# A minibinder on the sheet of an ester cyclase

## The starting design

The starting design was a 93-residue minibinder that laid its third and fourth helices across the strands of an ester cyclase from Actinomycetes.

Target sequence: MTPEERKAAIRRLNDELWNKGNVDACDEMYAEHCTMHDPDLELDGVAGLKQRVRELRAAHPDVHMNTDEVLCDGDLCATRWTMGATARHDFQGIPGTGKAYVMTGMGIAKFENDRIVEEWVDYDLLGALRQIGVVPERLGQPHPS

Starting binder sequence: SGLTPEEYLAEFRKIMREFIKELVEDDYLSEEERDELLAELDSESITAEEEPMSELFVKVFGKASDNAQEKGLSQAEVSRLGRKAKAAWQALR

Folding the sequences together gives this model.
Amino acid sequence: MTPEERKAAIRRLNDELWNKGNVDACDEMYAEHCTMHDPDLELDGVAGLKQRVRELRAAHPDVHMNTDEVLCDGDLCATRWTMGATARHDFQGIPGTGKAYVMTGMGIAKFENDRIVEEWVDYDLLGALRQIGVVPERLGQPHPS
Amino acid sequence: SGLTPEEYLAEFRKIMREFIKELVEDDYLSEEERDELLAELDSESITAEEEPMSELFVKVFGKASDNAQEKGLSQAEVSRLGRKAKAAWQALR
């Protein structure tokens, strides 16, 4: 794949996965034994990612990801994204407060043979938790519970 | 904030109208989609309760984002949408 084709494929993957729930799109993009680095909990490869997508969409059914930017250099591609959703139900121990959030994040994907073999993601989980009222606002703006 | 429920709802509607208007001006929403969303915004289903208001915001964001991707808008345009959505959301908080 050219860099432009990789960028387009990443945008399509994010859309298919988070916005449409088509978790089988992972099988076209990820190597079978992809290593995934997540700040919150360890994922068991591609199967773990598919399960997280299913669980998040079940708990936050209006979730939507905008892939703001994709940059590629050699085997590495970086993304910046904006996710909006409503925490309607509990998700992985986080209470479903019924409040919405807008969470930003970034990631790096490493390609080998036109497949992602390793991925690093970081996202503003604390900001999201503050917005849904699970933790207080640090700057003295407590949300109504 | 210290707003009454009526004042909060009015402020929410003001910010959402501005957001939707900007999205139409930047070609993320059609005029038909604008009219539908504004009708929903002004409907009785939107109250000073946080859940209906926040669900509408996420719906508008998602629709604009889907349109930008389906139209094949540039990376700069998609990035601007993300920034506009975050700014509008921060104003609503």
């Amino acid at each position: 794949m050219t860099p432009e084709e990789r960028k387009a494929a990443i945008r399509r993957l994010n859309d298919e996965l988070w916005n449409k729930g088509n978790v089988d799109a992972c099988d076209e993009m990820y190597a079978e034994h992809c290593t995934m680095h997540d700040p919150d909990l360890e994922l068991d490869g591609v199967a773990g990612l598919k399960q997280r997508v299913r669980e998040l969409r079940a708990a936050h059914p209006d979730v939507h990801m905008n892939t703001d930017e994709v940059l590629c250099d050699g085997d590495l591609c970086a993304t910046r994204w904006t996710m909006g959703a409503t925490a309607r139900h509990d998700f992985q121990g986080i209470p479903g407060t019924g409040k919405a959030y807008v969470m930003t994040g970034m990631g790096i994907a490493k390609f080998e043979n036109d497949r992602i073999v390793e991925e690093w993601v970081d996202y503003d989980l604390l900001g999201a938790l503050r917005q849904i009222g699970v933790v207080p606002e640090r700057l003295g703006q407590p949300h109504p519970s | 904030s210290g707003l009454t429920p009526e004042e909060y709802l009015a402020e929410f509607r003001k910010i959402m109208r501005e957001f939707i208007k900007e999205l139409v001006e930047d070609d993320y929403l059609s005029e038909e989609e604008r009219d539908e969303l504004l009708a929903e915004l002004d409907s009785e289903s939107i109250t000073a309760e946080e859940e209906p208001m926040s669900e509408l915001f996420v719906k508008v964001f998602g629709k604009a984002s889907d349109n930008a991707q389906e139209k094949g808008l540039s990376q700069a345009e998609v990035s601007r949408l993300g920034r506009k959505a975050k700014a509008a959301w921060q104003a609503l908080r």

All structures and binding effects described here were computed predictions, and experiments might show otherwise.

At the start of binder helix 3, Glu50, Glu51 and Glu55 formed salt bridges with target Lys99 or Arg88. Binder Ser54, Phe57, Val58 and Phe61 rested on the sheet, and Ser65 hydrogen-bonded to target His64 and Asn66. On helix 4, Ser79 met a charged patch of target Asp68, Glu69 and Arg80, while Trp89 covered target Ala100, Tyr101 and Val102.

Each variant was made from the current lead, initially this design. Edits always refer to binder residues.

## Glu51Lys, Glu55Arg and Val78Met

Both glutamates had paired with target Arg88, and the backbone of Val78 had hydrogen-bonded to target Asn66. With Glu51Lys, Glu55Arg and Val78Met, predicted affinity fell sharply, and no reliable pose emerged. Replacing two salt bridges with like-charge repulsion was a plausible cause, although the methionine's effect could not be separated.

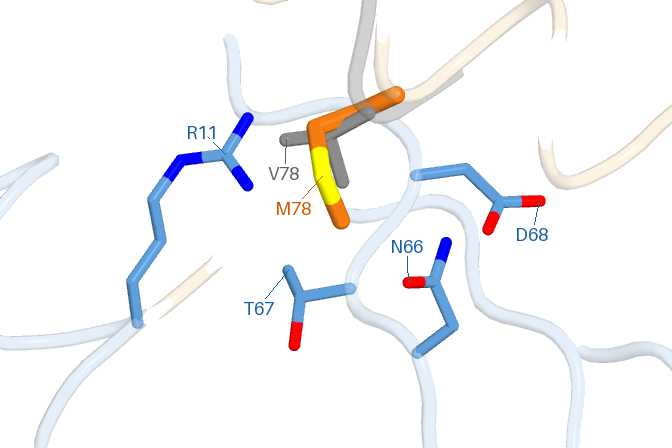
Val78Met overlaid on the starting pose near target Asn66 and Asp68, with the old side chain gray, the new one orange and target residues blue. Only one of the repeated predictions is pictured each time, with dashes for its possible hydrogen bonds; the text counts only contacts that most of the models share.

## Glu55Gln, Phe61Asn and Ser79Tyr

Glu55Gln neutralized a partner of target Arg88, Phe61Asn removed a ring lying on target His64, Asn66, Thr82 and Gly84, and Ser79Tyr enlarged the serine at the charged patch. Together they were expected to reduce affinity greatly. The binder could not be placed with confidence, perhaps through both lost packing and crowding.

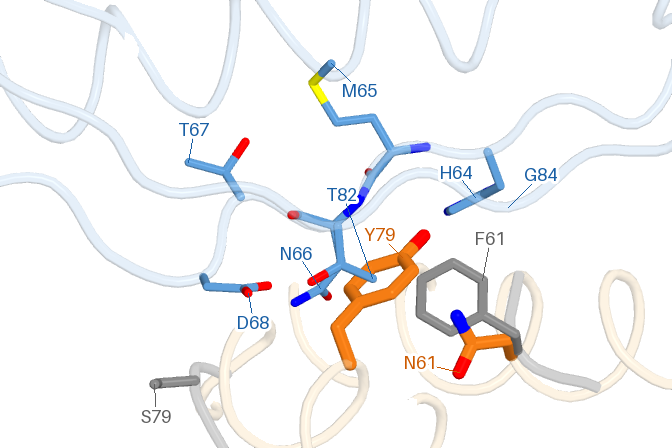
Ser79Tyr and Phe61Asn overlaid on the starting pose near target His64, Asn66, Asp68 and Thr82.

## Glu77Asp, Gly82Ala and Lys86Gln

Glu77 had no lasting contact, Gly82 grazed target Asn66, Asp68 and Thr82, and Lys86 leaned on target Thr104. Predicted affinity rose with Glu77Asp, Gly82Ala and Lys86Gln, and all three were carried forward in the current lead.

Ala82 took over from Ser79 in packing against target Asp68, while Gln86 touched and hydrogen-bonded to target Thr82. The methyl may have filled a small gap and the amide may have suited the threonine hydroxyl, but no edit was tested alone.

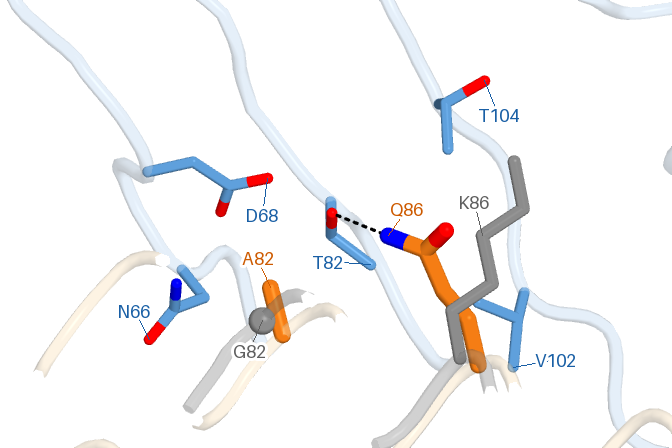
Lys86Gln and Gly82Ala beside target Asp68, Thr82 and Thr104.

## Ser65Leu, Asp66Ser and Gln69His

Ser65Leu removed the hydroxyl bonded to target His64 and Asn66, while Asp66Ser and Gln69His changed two neighbors of target Asp15. Predicted affinity dropped steeply. The binder adopted a different pose, with Leu65 on target Leu76 and Ile108, Ser66 bonded to target Asp73, and His69 on target Leu76 and Lys110. The altered face apparently no longer suited the original polar site.

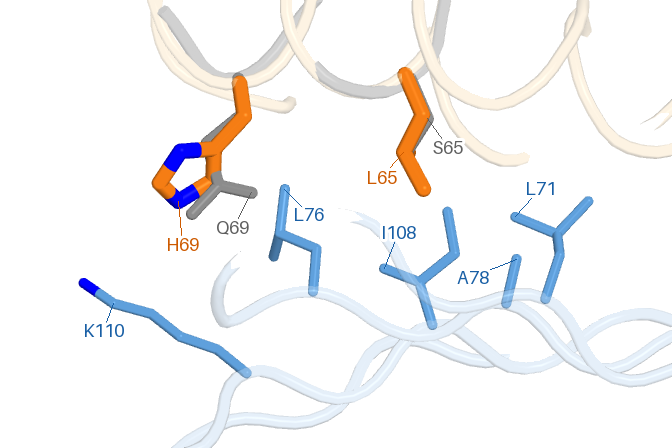
Ser65Leu and Gln69His near target Leu76, Ile108 and Lys110, with the lead overlaid on the variant's pose.

## Ser65Phe

Ser65Phe changed only the serine bonded to target His64 and Asn66. It was expected to reduce affinity markedly, and it yielded no dependable pose. A phenyl ring cannot replace those hydrogen bonds and was probably too large for the space.

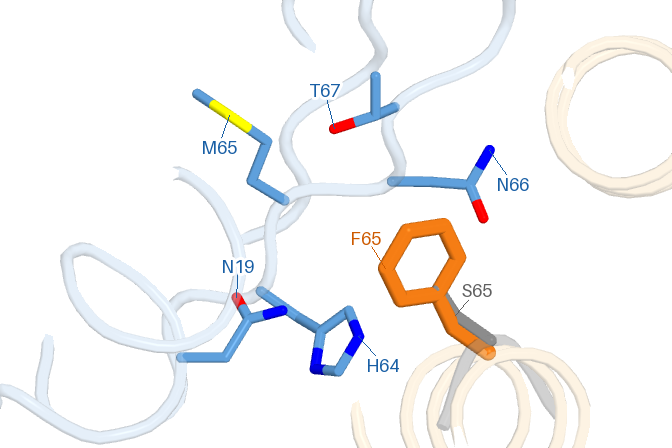
Ser65Phe overlaid on the lead's pose near target His64 and Asn66.

## Val58Ala, Ala82Leu and Arg93Tyr

Val58 had rested on target Asp62, Gly84 and Ala85, Ala82 had touched target Asp68, and Arg93 had paired with target Glu137. Val58Ala, Ala82Leu and Arg93Tyr brought a large fall in predicted affinity. In a shifted pose, Ala58 kept only target Asp62, Leu82 met target Val102, and Tyr93 had no stable partner. Thinner packing and the lost salt bridge may both have mattered.

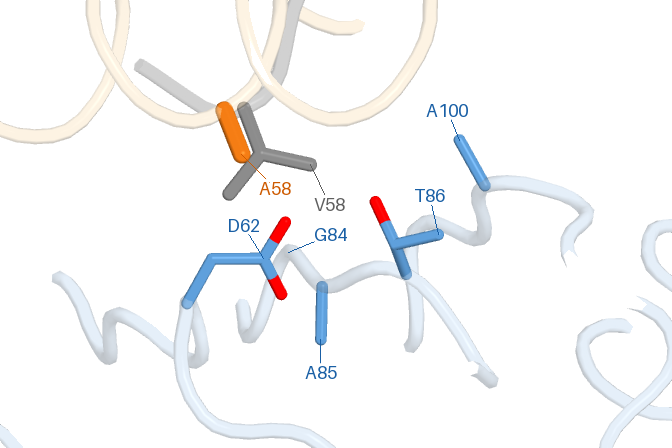
Val58Ala beside target Asp62, Gly84 and Ala85.

## Asp66Tyr, Ser79His and Ala82Asn

Asp66Tyr replaced the acid near target Asp15, Ser79His the serine bonded to target Glu69 and Arg80, and Ala82Asn the alanine on target Asp68. Predicted affinity fell far below the current lead's, leaving the pose uncertain. Three larger side chains may have held the helices off the sheet.

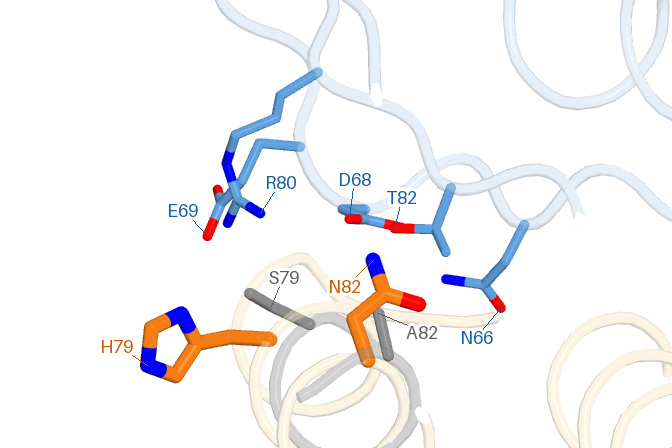
Ser79His and Ala82Asn overlaid on the lead's pose near target Asp68, Glu69 and Arg80.

## Val58Phe

Val58Phe enlarged the side chain seated on target Asp62, Gly84 and Ala85. This edit was expected to reduce affinity substantially. The ring lay on target Gly84, Ala85, Ala100 and Val102, but binder Ser54 lost its hold on target Ala100, and Glu55 left target Thr86. The extra bulk seemed to gain contacts at its neighbors' expense.

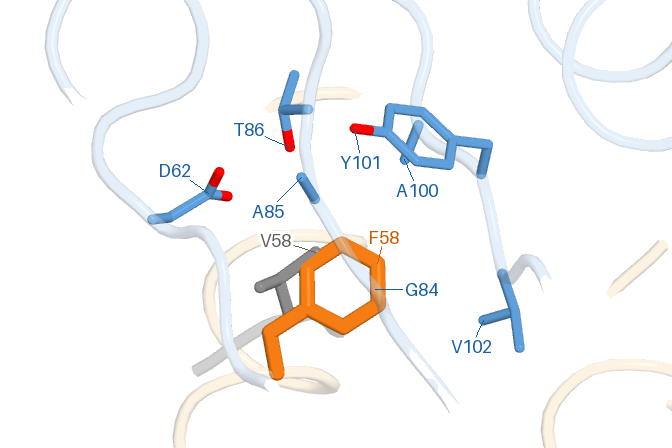
Val58Phe among target Gly84, Ala85, Ala100 and Val102.

## Val58Ala, Phe61Asp and Gln86Met

Val58Ala and Phe61Asp altered the nonpolar pair around target Gly84, and Gln86Met removed the amide bonded to target Thr82. Predicted affinity fell heavily, and no convincing pose was found. Stripping the central packing while introducing a charge there was a likely contributor.

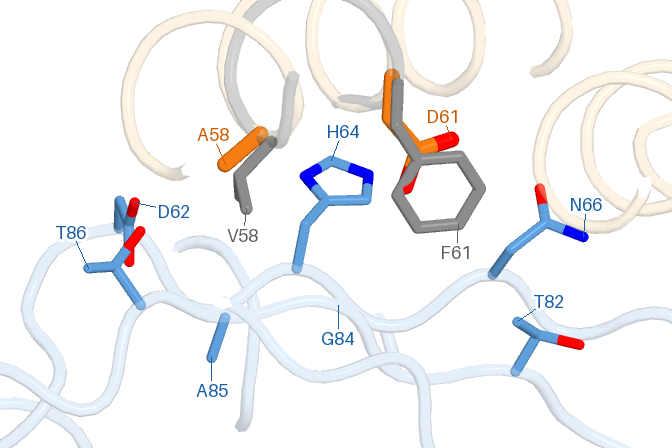
Phe61Asp and Val58Ala overlaid on the lead's pose near target Asp62, His64 and Gly84.

## Val78Glu

Val78Glu changed a residue whose backbone bonded to target Asn66. The result was a steep fall in predicted affinity. Glu78 kept that bond and lay against target Asp68, while binder Ser54 and Trp89 lost hydrogen bonds to target Ala100 and Gln131, respectively. Confining a carboxylate beside another acid may have been costly.

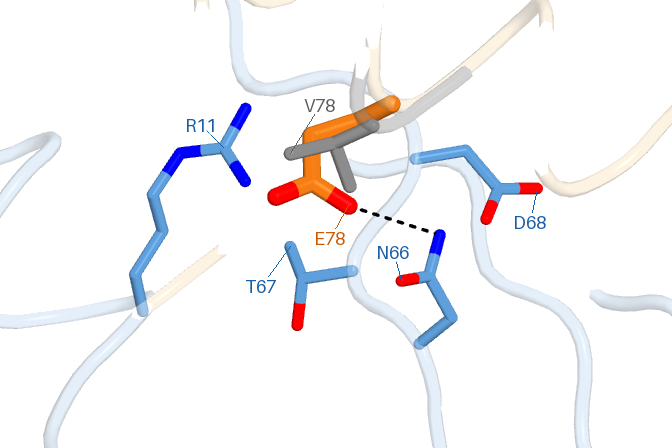
Val78Glu beside target Asn66, Thr67 and Asp68.

## Ser79Asp

Ser79Asp put a short acid in place of the hydroxyl bonded to target Glu69 and Arg80. It was expected to reduce affinity severely, and its placement was unreliable. Aspartate holds its charge near the backbone, where it may have been unable to avoid the target's acids.

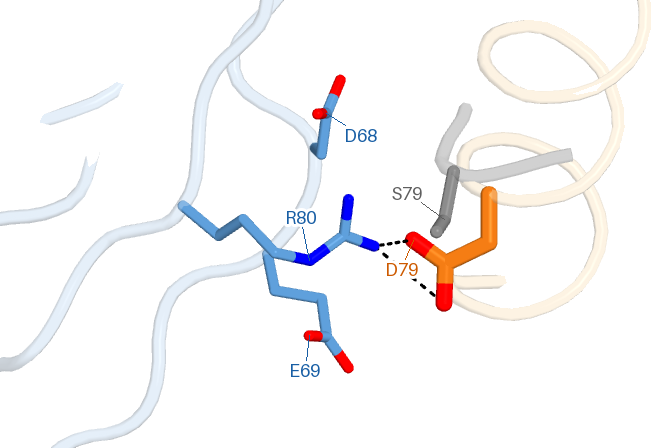
Ser79Asp with target Asp68, Glu69 and Arg80.

## Ser79Lys

Ser79Lys gave the same partner of target Glu69 and Arg80 a positive charge. Predicted affinity again fell sharply. The binder shifted, Lys79 found no lasting partner, and Val58, Phe61 and Ser65 each lost a contact. Despite the nearby acids, target Arg80 may have made the patch unsuitable for a long cation.

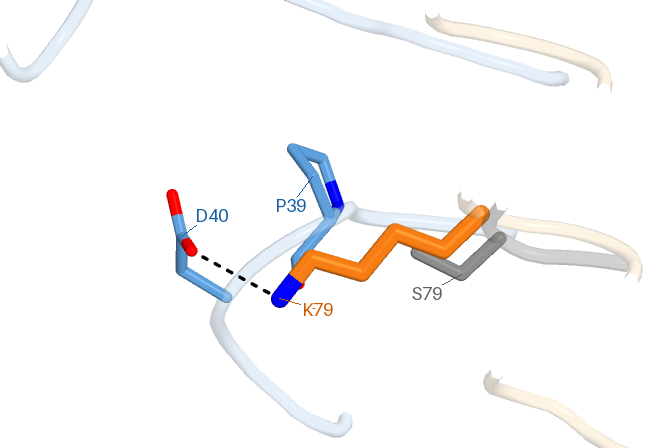
Ser79Lys with target Pro39 and Asp40, the lead overlaid on the variant's pose.

## Ser54Met

Ser54Met lengthened a residue tucked among target Thr86, Lys99 and Ala100 and hydrogen-bonded to that alanine's backbone. A large drop in predicted affinity followed, with no trustworthy pose. Methionine lacks the hydroxyl and probably did not fit so close to the sheet.

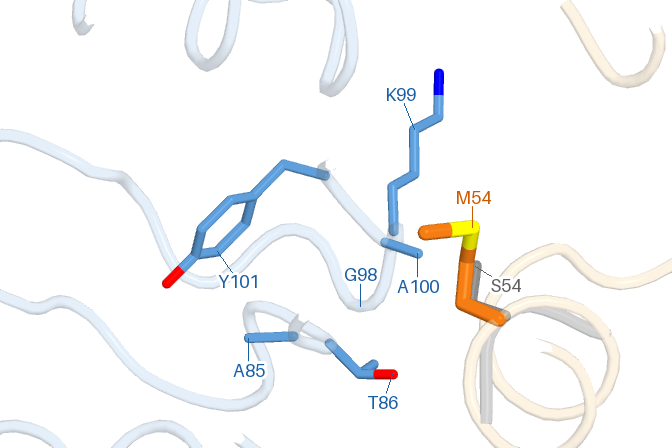
Ser54Met overlaid on the lead's pose near target Thr86, Lys99 and Ala100.

## Glu50Gln, Gly62Tyr and Trp89Gly

Glu50 had touched target Lys99, Gly62 had brushed target His64, and Trp89 had covered target Ala100 and Val102 while bonding to target Gln131. Glu50Gln, Gly62Tyr and Trp89Gly were expected to reduce affinity greatly. The pose moved, and none of the new residues held a contact. Loss of the indole, crowding at position 62, or both could have been responsible.

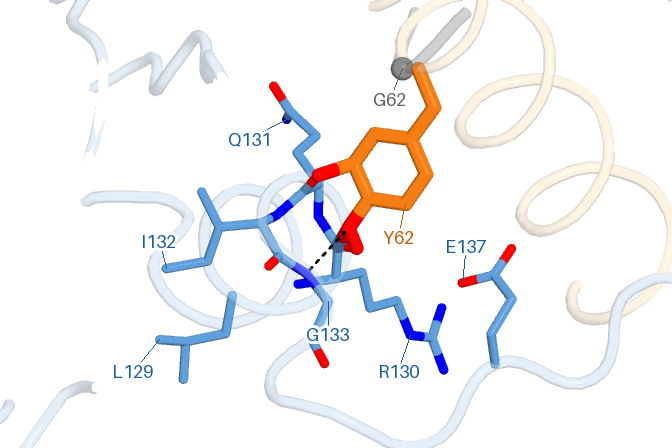
Gly62Tyr with target Arg130, Gln131 and Glu137, the lead overlaid on the variant's pose.

## Ser79His, Ala82Tyr and Trp89Glu

Ser79His and Ala82Tyr enlarged two small residues at the target's charged patch, and Trp89Glu removed the ring over target Ala100 and Val102. Predicted affinity fell a long way. His79 bonded to target Thr82 and Tyr82 reached target Val102, but Glu89 was unengaged, and binder Val58 and Phe61 both left target Gly84. The changes on helix 4 appeared to loosen the middle of helix 3.

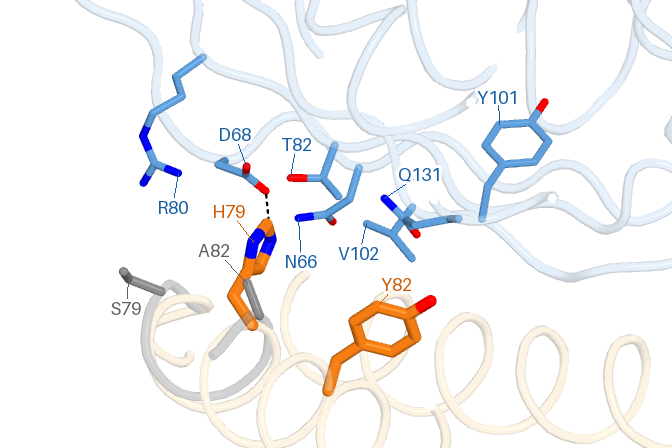
Ser79His and Ala82Tyr near target Thr82 and Val102, with the lead overlaid on the variant's pose.

## Ser79Glu

Ser79Glu placed a longer acid where serine had bonded to target Glu69 and Arg80. Predicted affinity was essentially unchanged, and the edit was not kept. In a shifted pose, Glu79 formed a salt bridge with target Arg80 and touched target Thr104, but also lay near target Asp68. Its greater reach than aspartate may have let attraction offset repulsion and the contacts lost by binder Phe61 and Ser65.

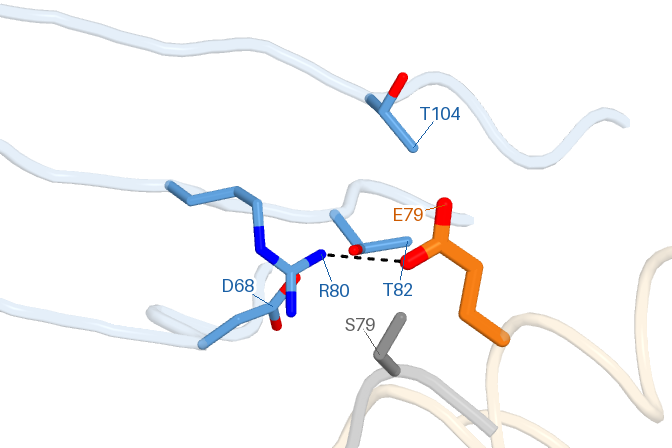
Ser79Glu near target Asp68, Arg80 and Thr104, with the lead overlaid on the variant's pose.

## Asp66Glu

Asp66Glu added one methylene to the acid lying close to target Asp15. The edit was expected to enhance affinity greatly, and this variant became the current lead.

Glu66 only grazed target His64 and was no longer near target Asp15. As the pose shifted, binder Ser54 gained hydrogen bonds to target Thr86 and Gly98, and Ala76 met target Asp68, although Phe61, Ser65 and Gln75 each gave up a contact. The benefit probably came from eased repulsion and reseated helices, since the glutamate itself touched so little.

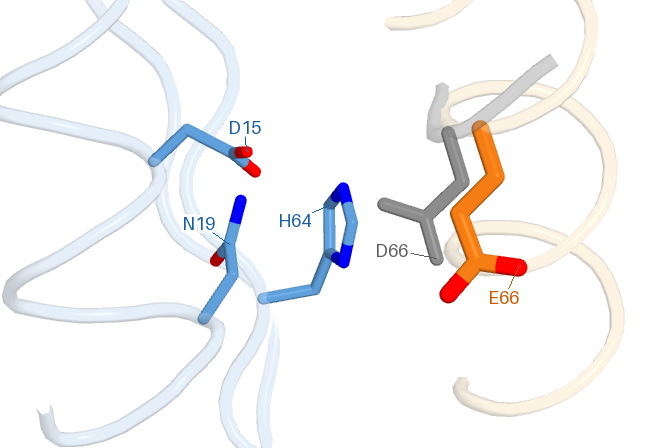
Asp66Glu with target Asp15, Asn19 and His64.

## Ser1Gln, Val78Ser and Ala82Ile

In the current lead, Ser1 had no regular partner, while Val78 and Ala82 lightly touched target Asn66 and Val102, respectively. Predicted affinity fell steeply with Ser1Gln, Val78Ser and Ala82Ile. None of the new residues engaged the target, and the displaced binder lost contacts with target Thr86 and Gly98. The faint original contacts did not explain so large an effect.

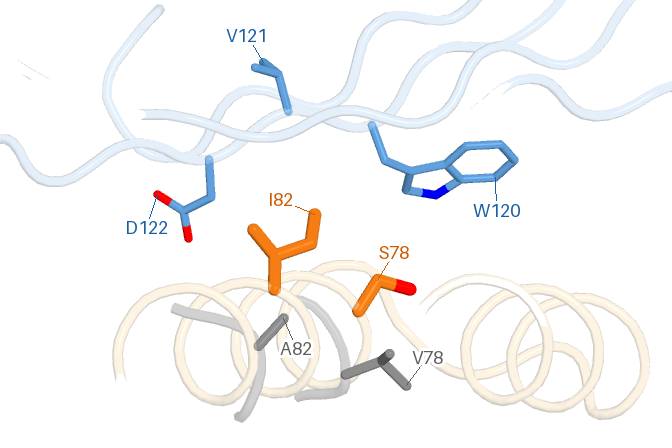
Ala82Ile and Val78Ser with target Trp120, Val121 and Asp122, the lead overlaid on the variant's pose.

## Glu66Leu, Gln69Leu and Gln75Ala

Glu66Leu and Gln69Leu replaced residues skimming target His64 and Asp15, and Gln75Ala removed an amide bonded to target Asn66. The combination was expected to reduce affinity strongly, and no credible pose resulted. Nonpolar side chains were probably a poor match for this polar edge.

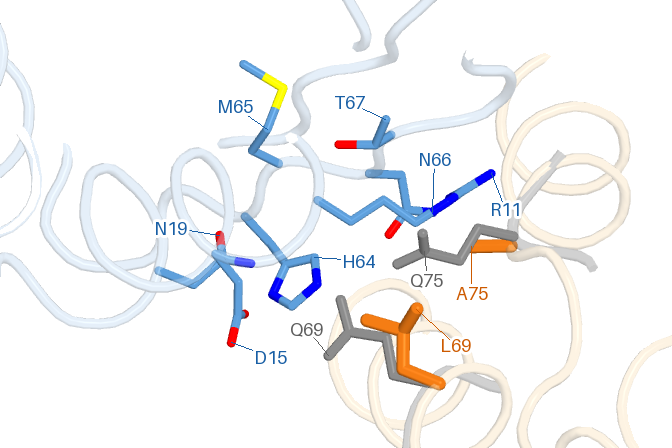
Gln75Ala and Gln69Leu overlaid on the lead's pose near target Asp15, His64 and Asn66.

## The final design and what the target wants

The best design carried Asp66Glu, Glu77Asp, Gly82Ala and Lys86Gln. Its predicted affinity was far above that of the start, and its interface was modelled with confidence.

Final binder sequence: SGLTPEEYLAEFRKIMREFIKELVEDDYLSEEERDELLAELDSESITAEEEPMSELFVKVFGKASENAQEKGLSQADVSRLARKAQAAWQALR

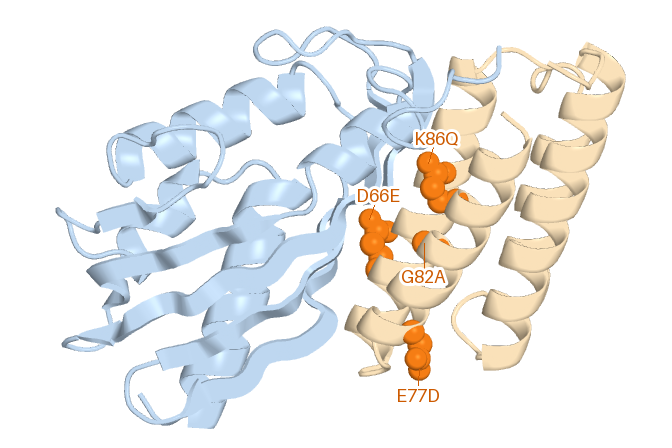
The final complex, with the target pale blue, the binder pale orange and side chains that differ from the start as orange spheres.

The predictions favored a compact nonpolar center flanked by polar contacts. On binder helix 3, that meant acids at 51 and 55 for target Arg88, a small hydroxyl at 54 for the target backbone at Gly98 and Ala100, and Phe57, Val58 and Phe61 against the sheet. Serine suited position 65, beside target His64 and Asn66, and glutamate was preferred to aspartate at 66.

On helix 4, the favored arrangement had Gln75 and Ser79 bonding to target Asn66, valine at 78, alanine at 82, Gln86 bonding to target Ala100 and Gln131, and Trp89 resting on target Ala100. Several preferences on both helices rested only on modelled contacts or grouped edits.

Single edits gave the clearest predicted warnings: avoid bulk at binder positions 54, 58 and 65, glutamate at 78, and aspartate or lysine at 79, where glutamate was merely tolerated.